The starting design is a helical minibinder of 64 residues, modelled against a MarR family transcriptional regulator from Pseudomonadota.

Target sequence: MTDITSDSVAGRRMSRSSAAQSTTNGASRPQPEDGPQTDLVACVELLFFAYRDFTGGPDAVLEEYGFGRAHHRVLHFVHRNPGLRVADLLDILKITKQSLARVLKQLIDKGFIMQRAGNDDRRERRLFVTAKGGRLADKLSIQQIKHIEAALAKAGPGAAEFARRFLFAMITESDRPRVEALVKLASETRA

Starting binder sequence: QEEDEDERYFRLAKIFFKKYFKSEEELKKFLSKKTGMDFSGFTEDELIEIAANYFDIEIDKFFQ

Computed backbone of the complex, before any changes:
Amino acid sequence: MTDITSDSVAGRRMSRSSAAQSTTNGASRPQPEDGPQTDLVACVELLFFAYRDFTGGPDAVLEEYGFGRAHHRVLHFVHRNPGLRVADLLDILKITKQSLARVLKQLIDKGFIMQRAGNDDRRERRLFVTAKGGRLADKLSIQQIKHIEAALAKAGPGAAEFARRFLFAMITESDRPRVEALVKLASETRA
Amino acid sequence: QEEDEDERYFRLAKIFFKKYFKSEEELKKFLSKKTGMDFSGFTEDELIEIAANYFDIEIDKFFQ
């Protein structure tokens, strides 16, 4: 599994539709009006460009350890949810068991994550970031939080609430209860 | 024999926690409250590894 986000190429087809519109003067021929559908295509493209730039700084930091985005995601969720189970990570990340095992082994071997059997569930391994792992996770998060903070400041008053509602509505409906619980639990634990 | 920055940070975290928590039991109680888990059977080093993530600002200030 090389890249979970490879299917985002569908936006290229929509970009070609947008690119068919000429920027000529339009003096003698009506130009197509910008409408709600044109604004929505812009949102599709903005989501791509925003995500591309959002991950650039973290990608550079991770490269120093030979880590990729899967390592970042595992580290992040374990850091935000001490004691998270391997099964919980599979549900969150939607990756294969084999891919997760490889990523976890690398993180454990390099001292970023530790695992222990829980007293309540002796057969299930519970995951914790080490002090070293927490420092890396925080370093990565600071870059992304600063990026979000700067963007919200430019977007104006009320942007944070509207962005949160918009992003949540983009989540697959059957996943929303799990995501809502995960986001609230992680915030309460860290904040 | 050089100590890397992460090993140094963990050693400093141990010093901080000896002053901040009066016993290992206090540390277990804190972590149980924060996570909802039982930490019986965890070593002191493991407890400190987890707890350091809640006191990173305080640890940094303590050794500045």
């Amino acid at each position: 599994m090389t890249d979970i986000t490879s299917d985002s190429v569908a936006g290229r087809r929509m970009s070609r539709s947008s690119a068919a519109q000429s920027t000529t003067n339009g003096a003698s021929r009506p130009q197509p009006e910008d409408g709600p559908q044109t604004d929505l295509v812009a949102c599709v493209e903005l989501l791509f460009f925003a995500y591309r730039d959002f991950t650039g700084g973290p990608d550079a930091v991770l490269e120093e350890y030979g880590f990729g985005r899967a390592h970042h995601r595992v580290l992040h969720f374990v850091h935000r949810n001490p004691g998270l189970r391997v099964a919980d990570l599979l549900d969150i990340l939607k990756i294969t068991k084999q891919s997760l095992a490889r990523v976890l082994k690398q993180l454990i071997d390099k001292g970023f994550i530790m695992q222990r059997a829980g007293n309540d569930d002796r057969r299930e391994r519970r995951l914790f970031v080490t002090a070293k792992g927490g420092r890396l996770a925080d370093k990565l998060s600071i870059q992304q939080i600063k990026h979000i903070e700067a963007a919200l400041a430019k977007a104006g008053p009320g942007a944070a609430e509207f962005a949160r509602r918009f992003l949540f509505a983009m989540i697959t409906e059957s996943d929303r209860p799990r995501v809502e619980a995960l986001v609230k639990l992680a915030s309460e634990t860290r904040a | 024999q050089e100590e890397d920055e992460d090993e140094r940070y963990f050693r400093l975290a141990k010093i901080f926690f000896k002053k901040y928590f009066k016993s290992e039991e206090e540390l277990k109680k804190f972590l149980s409250k924060k996570t909802g888990m039982d930490f019986s059977g965890f070593t002191e080093d493991e407890l400190i590894e987890i707890a350091a993530n809640y006191f990173d600002i305080e640890i940094d200030k303590f050794f500045q």

The binder's first helix meets a target helix, where Glu5 and Asp6 form salt bridges with the target's Arg135 and Tyr9 lies against Ala131 and Arg135. The binder loop from Met37 to Phe42 covers the target's strands around Arg116, Arg126 and Phe128. The binder's third helix runs past the target's Met114, Phe128 and the stretch from Val129 to Ala131. Throughout, residues numbered above 64 belong to the target.

All structures, and every gain, loss or lack of change in affinity, are computational estimates and not measurements. Each mutant is built on and compared with the baseline, the best design so far.

The mutant carrying E5R, F42H and E49H shows a large decrease in predicted affinity. It cannot be placed reliably on the target, so only the old contacts offer clues. Arg5 puts a positive charge where Glu5 paired with the target's Arg135, and polar histidine replaces the phenyl ring that lay against Arg116 and Phe128. Position 49, beside Thr130 and Ala131, changes too, and the effects cannot be separated.

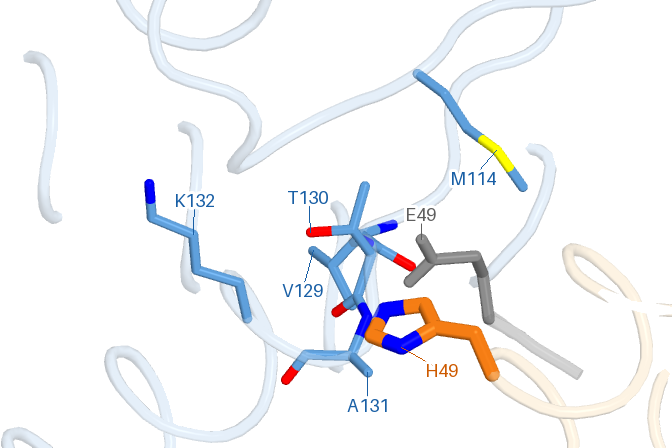
E49H laid onto the earlier pose near the target's Thr130 and Ala131, with the old side chain gray, the new one orange and target residues blue. These views use one predicted model apiece and draw its polar contacts as dashes; the text goes by what most predictions agree on, which may be fewer bonds.

E49Q alone is favored by the calculation and becomes the baseline. Like the glutamate, Gln49 in the third helix rests against the target's Thr130 and hydrogen bonds to the backbone of Ala131. The unchanged contacts do not explain the gain, though a neutral amide may be cheaper to shield from water than a carboxylate.

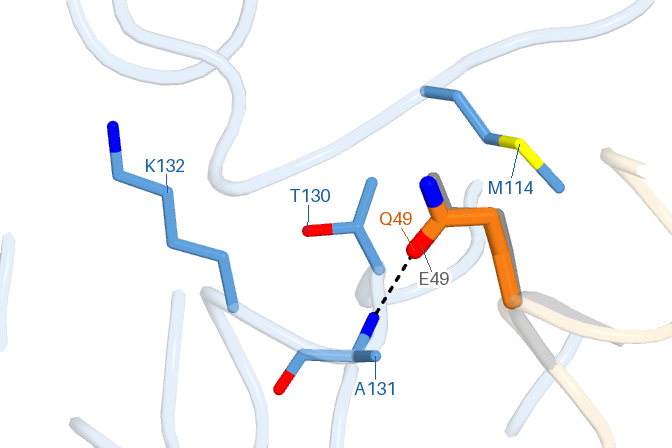
E49Q beside the target's Thr130 and Ala131.

With E5A and I50L, predicted affinity decreases. Ala5 loses both the salt bridge and the close contact with the target's Arg135. Leu50 still meets Met114 and Phe128, and the binder's Thr35 gains contact with Pro82. The lost charge pair is a plausible cause, but the altered branching at position 50 could also matter.

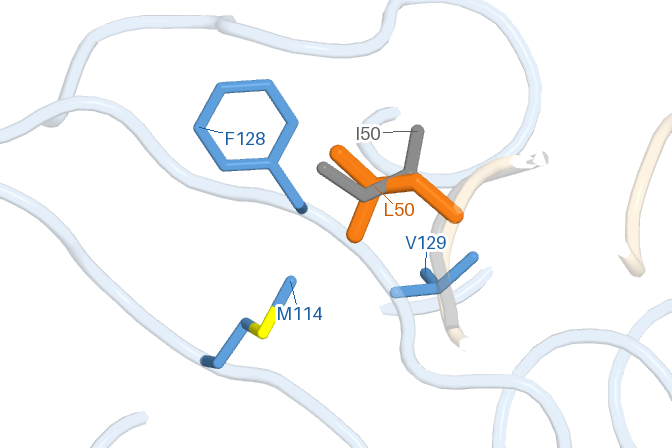
I50L with the target's Met114, Phe128 and Val129.

The combination of Q49M and I50T is strongly disfavored by the calculation, and no dependable binding geometry emerges. Methionine lacks the hydrogen-bonding amide of Gln49, while threonine puts a smaller, polar side chain where Ile50 met the target's Met114 and Phe128. Either could undermine the seating of the third helix.

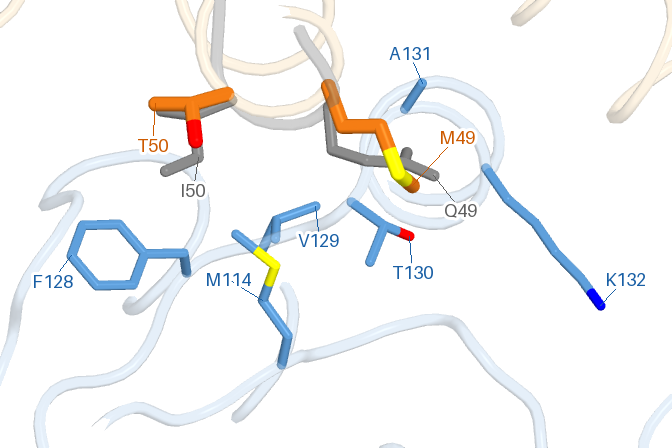
Q49M and I50T laid onto the earlier pose near the target's Met114, Phe128, Thr130 and Ala131.

Predicted affinity increases with M37E and A52S, and both are carried forward. In the binder's loop, Met37 lay against the target's Gly83, Arg126 and Phe128. Glu37 keeps the Gly83 and Phe128 contacts and forms salt bridges with Arg85 and Arg126, a natural match for this basic patch. Thr35 also reaches Pro82 and Asp38 gains a backbone hydrogen bond to Arg126, although Glu46 lies less closely against Arg116. Ser52, like the alanine, only grazes Ala131, making position 37 the likelier source of the gain.

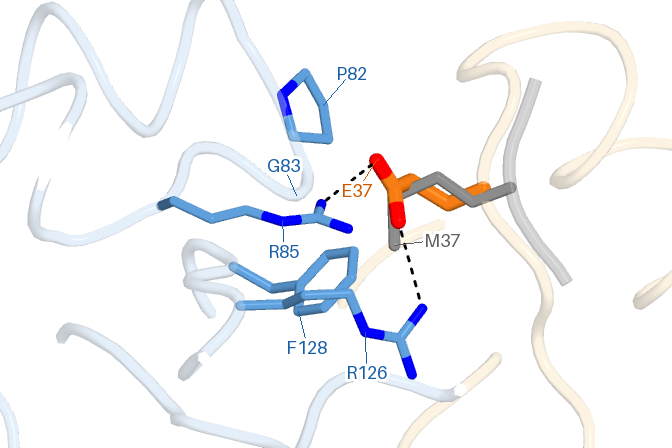
M37E among the target's Gly83, Arg85, Arg126 and Phe128.

Adding A51G, D56S and D60E, all in the third helix, increases predicted affinity and gives a new baseline. Asp56 sat close to the target's Asp138, whereas neutral Ser56 merely brushes it, so relief of charge repulsion is a reasonable inference. Positions 51 and 60 have no lasting target contact before or after, and Glu5 keeps its salt bridge while lying less snugly against Arg135. No mutation can be credited alone.

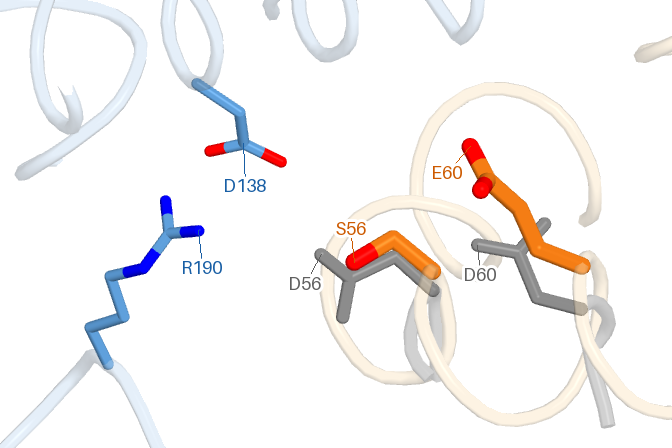
D56S and D60E with the target's Asp138 and Arg190.

F62E with F63L leaves predicted affinity essentially unchanged, and the baseline stands. Neither phenylalanine at the end of the third helix engaged the target steadily. Glu62 does not either, and Leu63 only skims the target's Arg135. Glu60 gains a salt bridge with that arginine and Glu5 settles against it, without a net benefit.

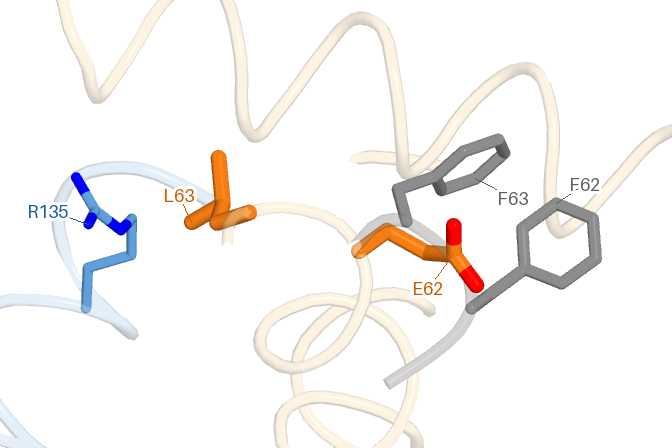
F62E and F63L near the target's Arg135, with the old binder laid onto the new pose.

On its own, F63L is likewise neutral in the calculation and is not retained. The same contacts with the target's Arg135 appear from Leu63, Glu60 and Glu5. The rearrangement therefore does not need F62E, and an extra modelled salt bridge need not improve a design.

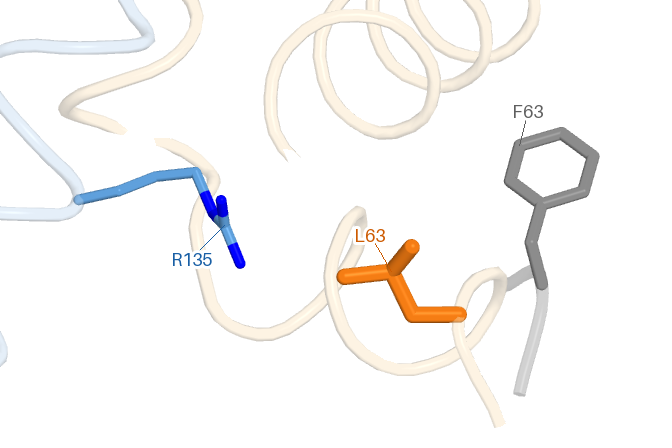
F63L near the target's Arg135, with the old binder laid onto the new pose.

F39L and E46W together produce a steep decrease in predicted affinity, with no trustworthy pose. The loop residue Phe39 had rested on the target's Phe128, and Glu46 had touched Met114 while pairing with Arg116. Leucine gives up the aromatic ring, and tryptophan exchanges a complementary charge for bulk. Either may be responsible.

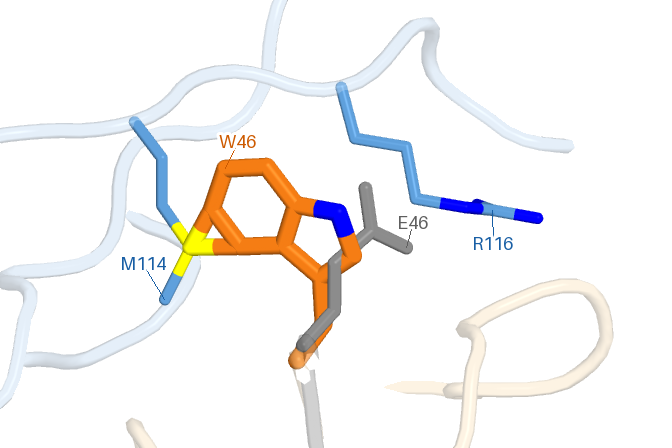
E46W beside the target's Met114 and Arg116.

The calculation disfavors the first-helix mutant E5D, D6P and Y9F. The shorter Asp5 no longer holds the target's Arg135, and Pro6 keeps contact with Lys132 but cannot form a salt bridge. Phe9 preserves the tyrosine's contacts with Ala131 and Arg135. A new backbone hydrogen bond from Glu3 and a salt bridge from Glu60, both to Arg135, evidently do not compensate. Proline may also distort the helix.

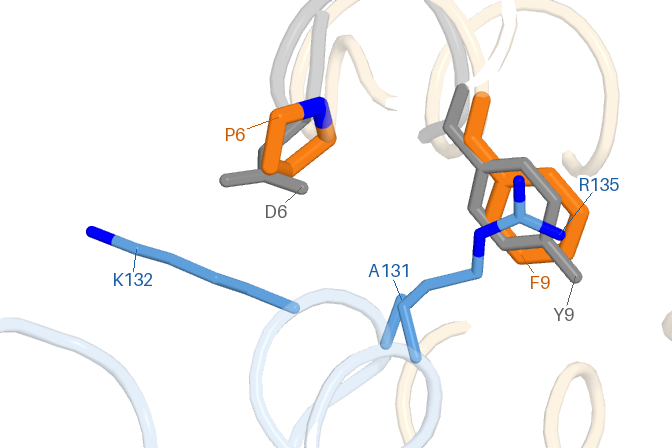
D6P and Y9F with the target's Ala131, Lys132 and Arg135.

When E5D is paired with F42D, predicted affinity decreases sharply. Asp5 again loses the salt bridge with the target's Arg135. Phe42 had lain against Arg116, Arg126 and Phe128, and Asp42 replaces all this with a salt bridge to Arg116. Nearby, Thr35 leaves Pro82 and Glu37 leaves Gly83 and Arg85. This suggests that the ring helps seat the whole loop in a way a charge pair cannot.

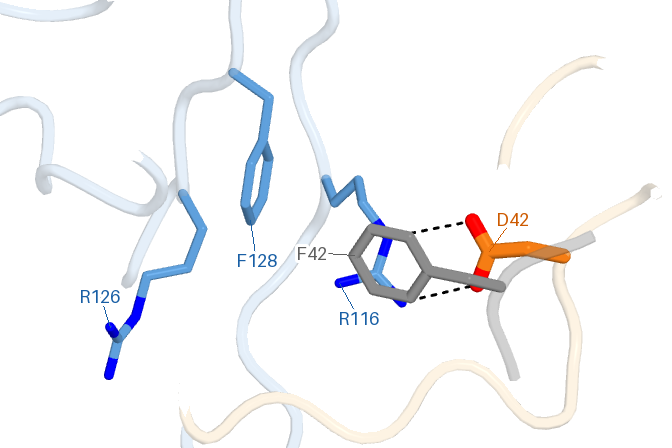
F42D with the target's Arg116, Arg126 and Phe128.

The mutant K34E, E46N and S56G is heavily disfavored by the calculation. Asn46 still touches the target's Met114 but loses the salt bridge with Arg116. The loop's contacts shift, with Asp38 moving its backbone hydrogen bond from Arg126 to Arg116, Glu37 losing Arg85 and Phe42 losing Arg126. Glu34 and Gly56 have no lasting target contact. The missing charge at position 46 is a likely factor, though glycine could also weaken the third helix.

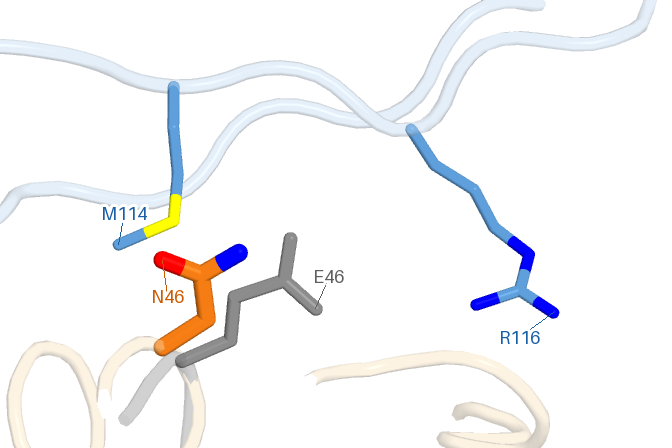
E46N beside the target's Met114 and Arg116.

A large decrease in predicted affinity follows K34L, S40T and I50L. Leu34 just reaches the target's Thr189, and Thr40 loses the serine's faint contact with Arg116. Leu50 keeps Phe128 but trades Met114 for Pro82, while Asn53 loses its hydrogen bond to the Val129 backbone and Phe42 parts from Arg126. Both Leu50 mutants fare worse, hinting that isoleucine's shape fits better, but neither isolates it.

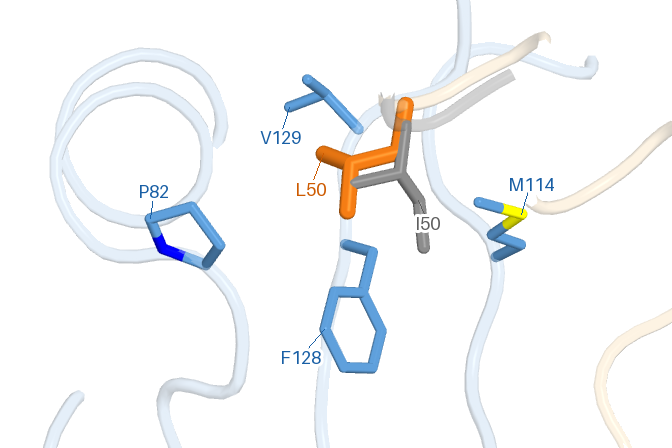
I50L among the target's Pro82, Met114, Phe128 and Val129.

For K34W, E37Q and F42Q, predicted affinity decreases greatly, and the binder's position becomes uncertain. Gln37 lacks the charge that paired with the target's Arg85 and Arg126, and Gln42 lacks the ring that covered Phe128. Two loop anchors are thus probably weakened at once. The effect of Trp34, at a position previously free of steady contact, is unknown.

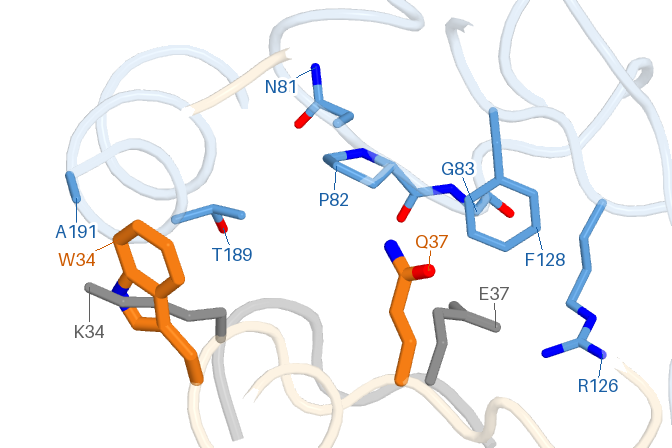
K34W and E37Q laid onto the earlier pose near the target's Pro82, Arg126, Phe128 and Thr189.

R8K, Y20K and F63L are together favored by the calculation and enter the baseline. Positions 8 and 20, in the first helix, make no steady target contact before or after. Leu63 skims the target's Arg135 and Glu60 pairs with it, as in the neutral F63L mutant. The gain therefore seems to need one or both lysines, for reasons the contacts do not reveal.

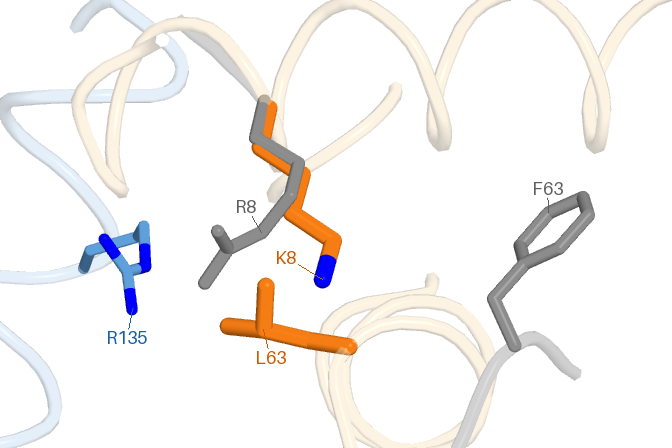
R8K and F63L with the target's Arg135, the old binder laid onto the new pose.

The reversion E37M decreases predicted affinity. Met37 lies against the target's Arg126 and Phe128, but the salt bridges with Arg85 and Arg126 vanish. So do the Thr35 contact with Pro82 and the backbone hydrogen bonds of Asp38 to Arg126 and Gln49 to Ala131, although Gly41 gains one to Arg116. This single mutation shows that the calculation prefers glutamate here, probably for its charge.

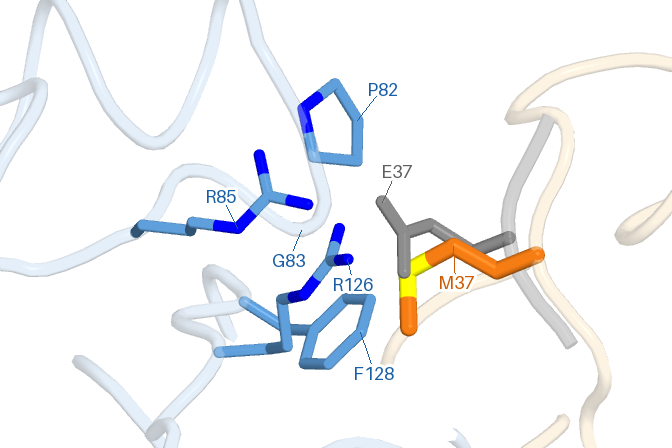
E37M among the target's Gly83, Arg85, Arg126 and Phe128.

D38L by itself is strongly disfavored by the calculation, leaving no reliable pose. Asp38 had rested against and hydrogen bonded to the target's Asn119, with a backbone hydrogen bond to Arg126. Leucine is similar in shape but has no polar side-chain atoms, so this loop position appears to need polarity, whether for Asn119 or for the loop's own conformation.

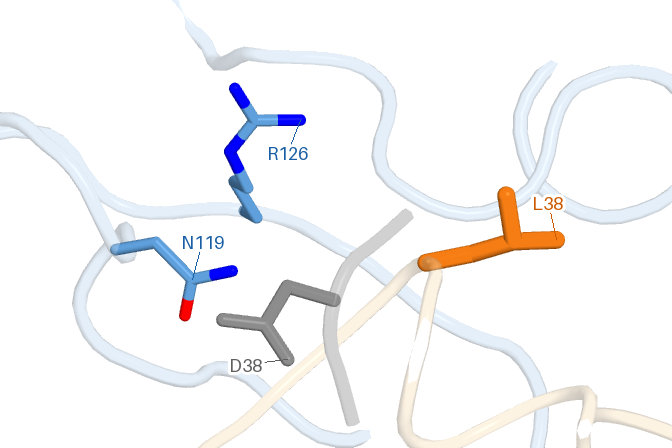
D38L beside the target's Asn119 and Arg126.

With D6N and E60F, predicted affinity decreases. Asn6 stays against the target's Lys132 but offers Arg135 a neutral hydrogen bond in place of a salt bridge. Phe60 loses its predecessor's salt bridge to the same arginine, and Asp38 loses its hydrogen bond to Asn119. Less negative charge around Arg135 plausibly explains the result, though the two mutations' shares are unresolved.

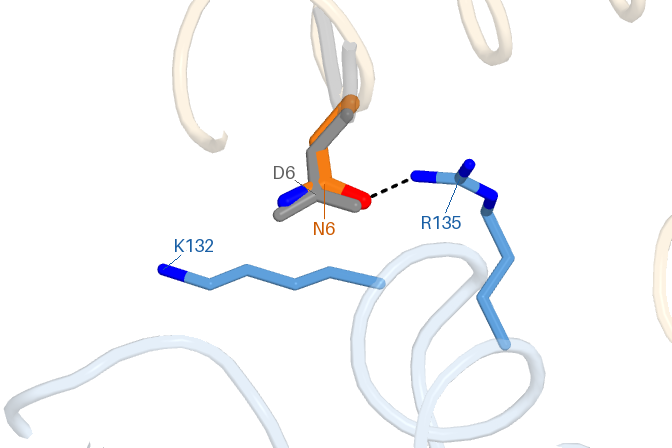
D6N beside the target's Lys132 and Arg135.

The best design overall carries R8K, Y20K, M37E, E49Q, A51G, A52S, D56S, D60E and F63L. Its predicted affinity is far higher than that of the start, and its interface is modelled with confidence.

Final binder sequence: QEEDEDEKYFRLAKIFFKKKFKSEEELKKFLSKKTGEDFSGFTEDELIQIGSNYFSIEIEKFLQ

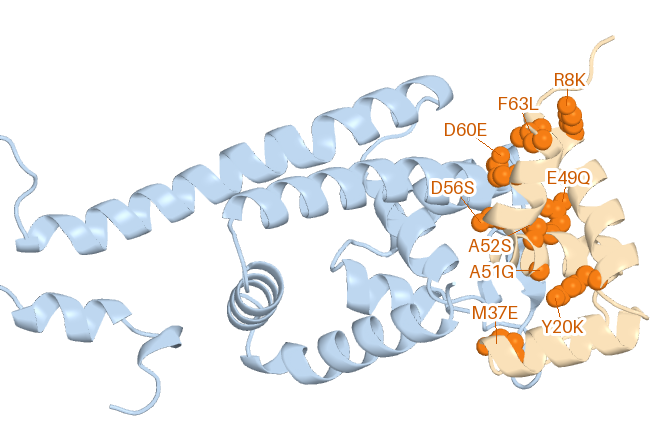
The final complex, with the target pale blue, the binder pale orange and side chains that differ from the start as orange spheres.

For this target, the predictions favor a hydrophobic center bordered by acidic side chains. The binder's Phe39, Phe42 and Ile50 gather on the target's Phe128, with Ile50 also meeting Met114. Around them, Glu37 pairs with Arg85 and Arg126, Glu46 with Arg116, and Glu5, Asp6 and Glu60 with Arg135, against which Tyr9 also lies. Hydrogen-bonding side chains complete the interface, with Asp38 at Asn119, and neutral Gln49 and Asn53 along the backbone of Ala131 and Val129.

The preferences for Glu37, Asp38 and Gln49 rest on single mutations, while the rest are inferred from combined mutations or contacts alone. The predictions argue against a hydrophobic residue at position 38, polar replacements at 42 or 50, shortening Glu5, removing the acids that face the target's arginines, and probably placing an acid beside its Asp138.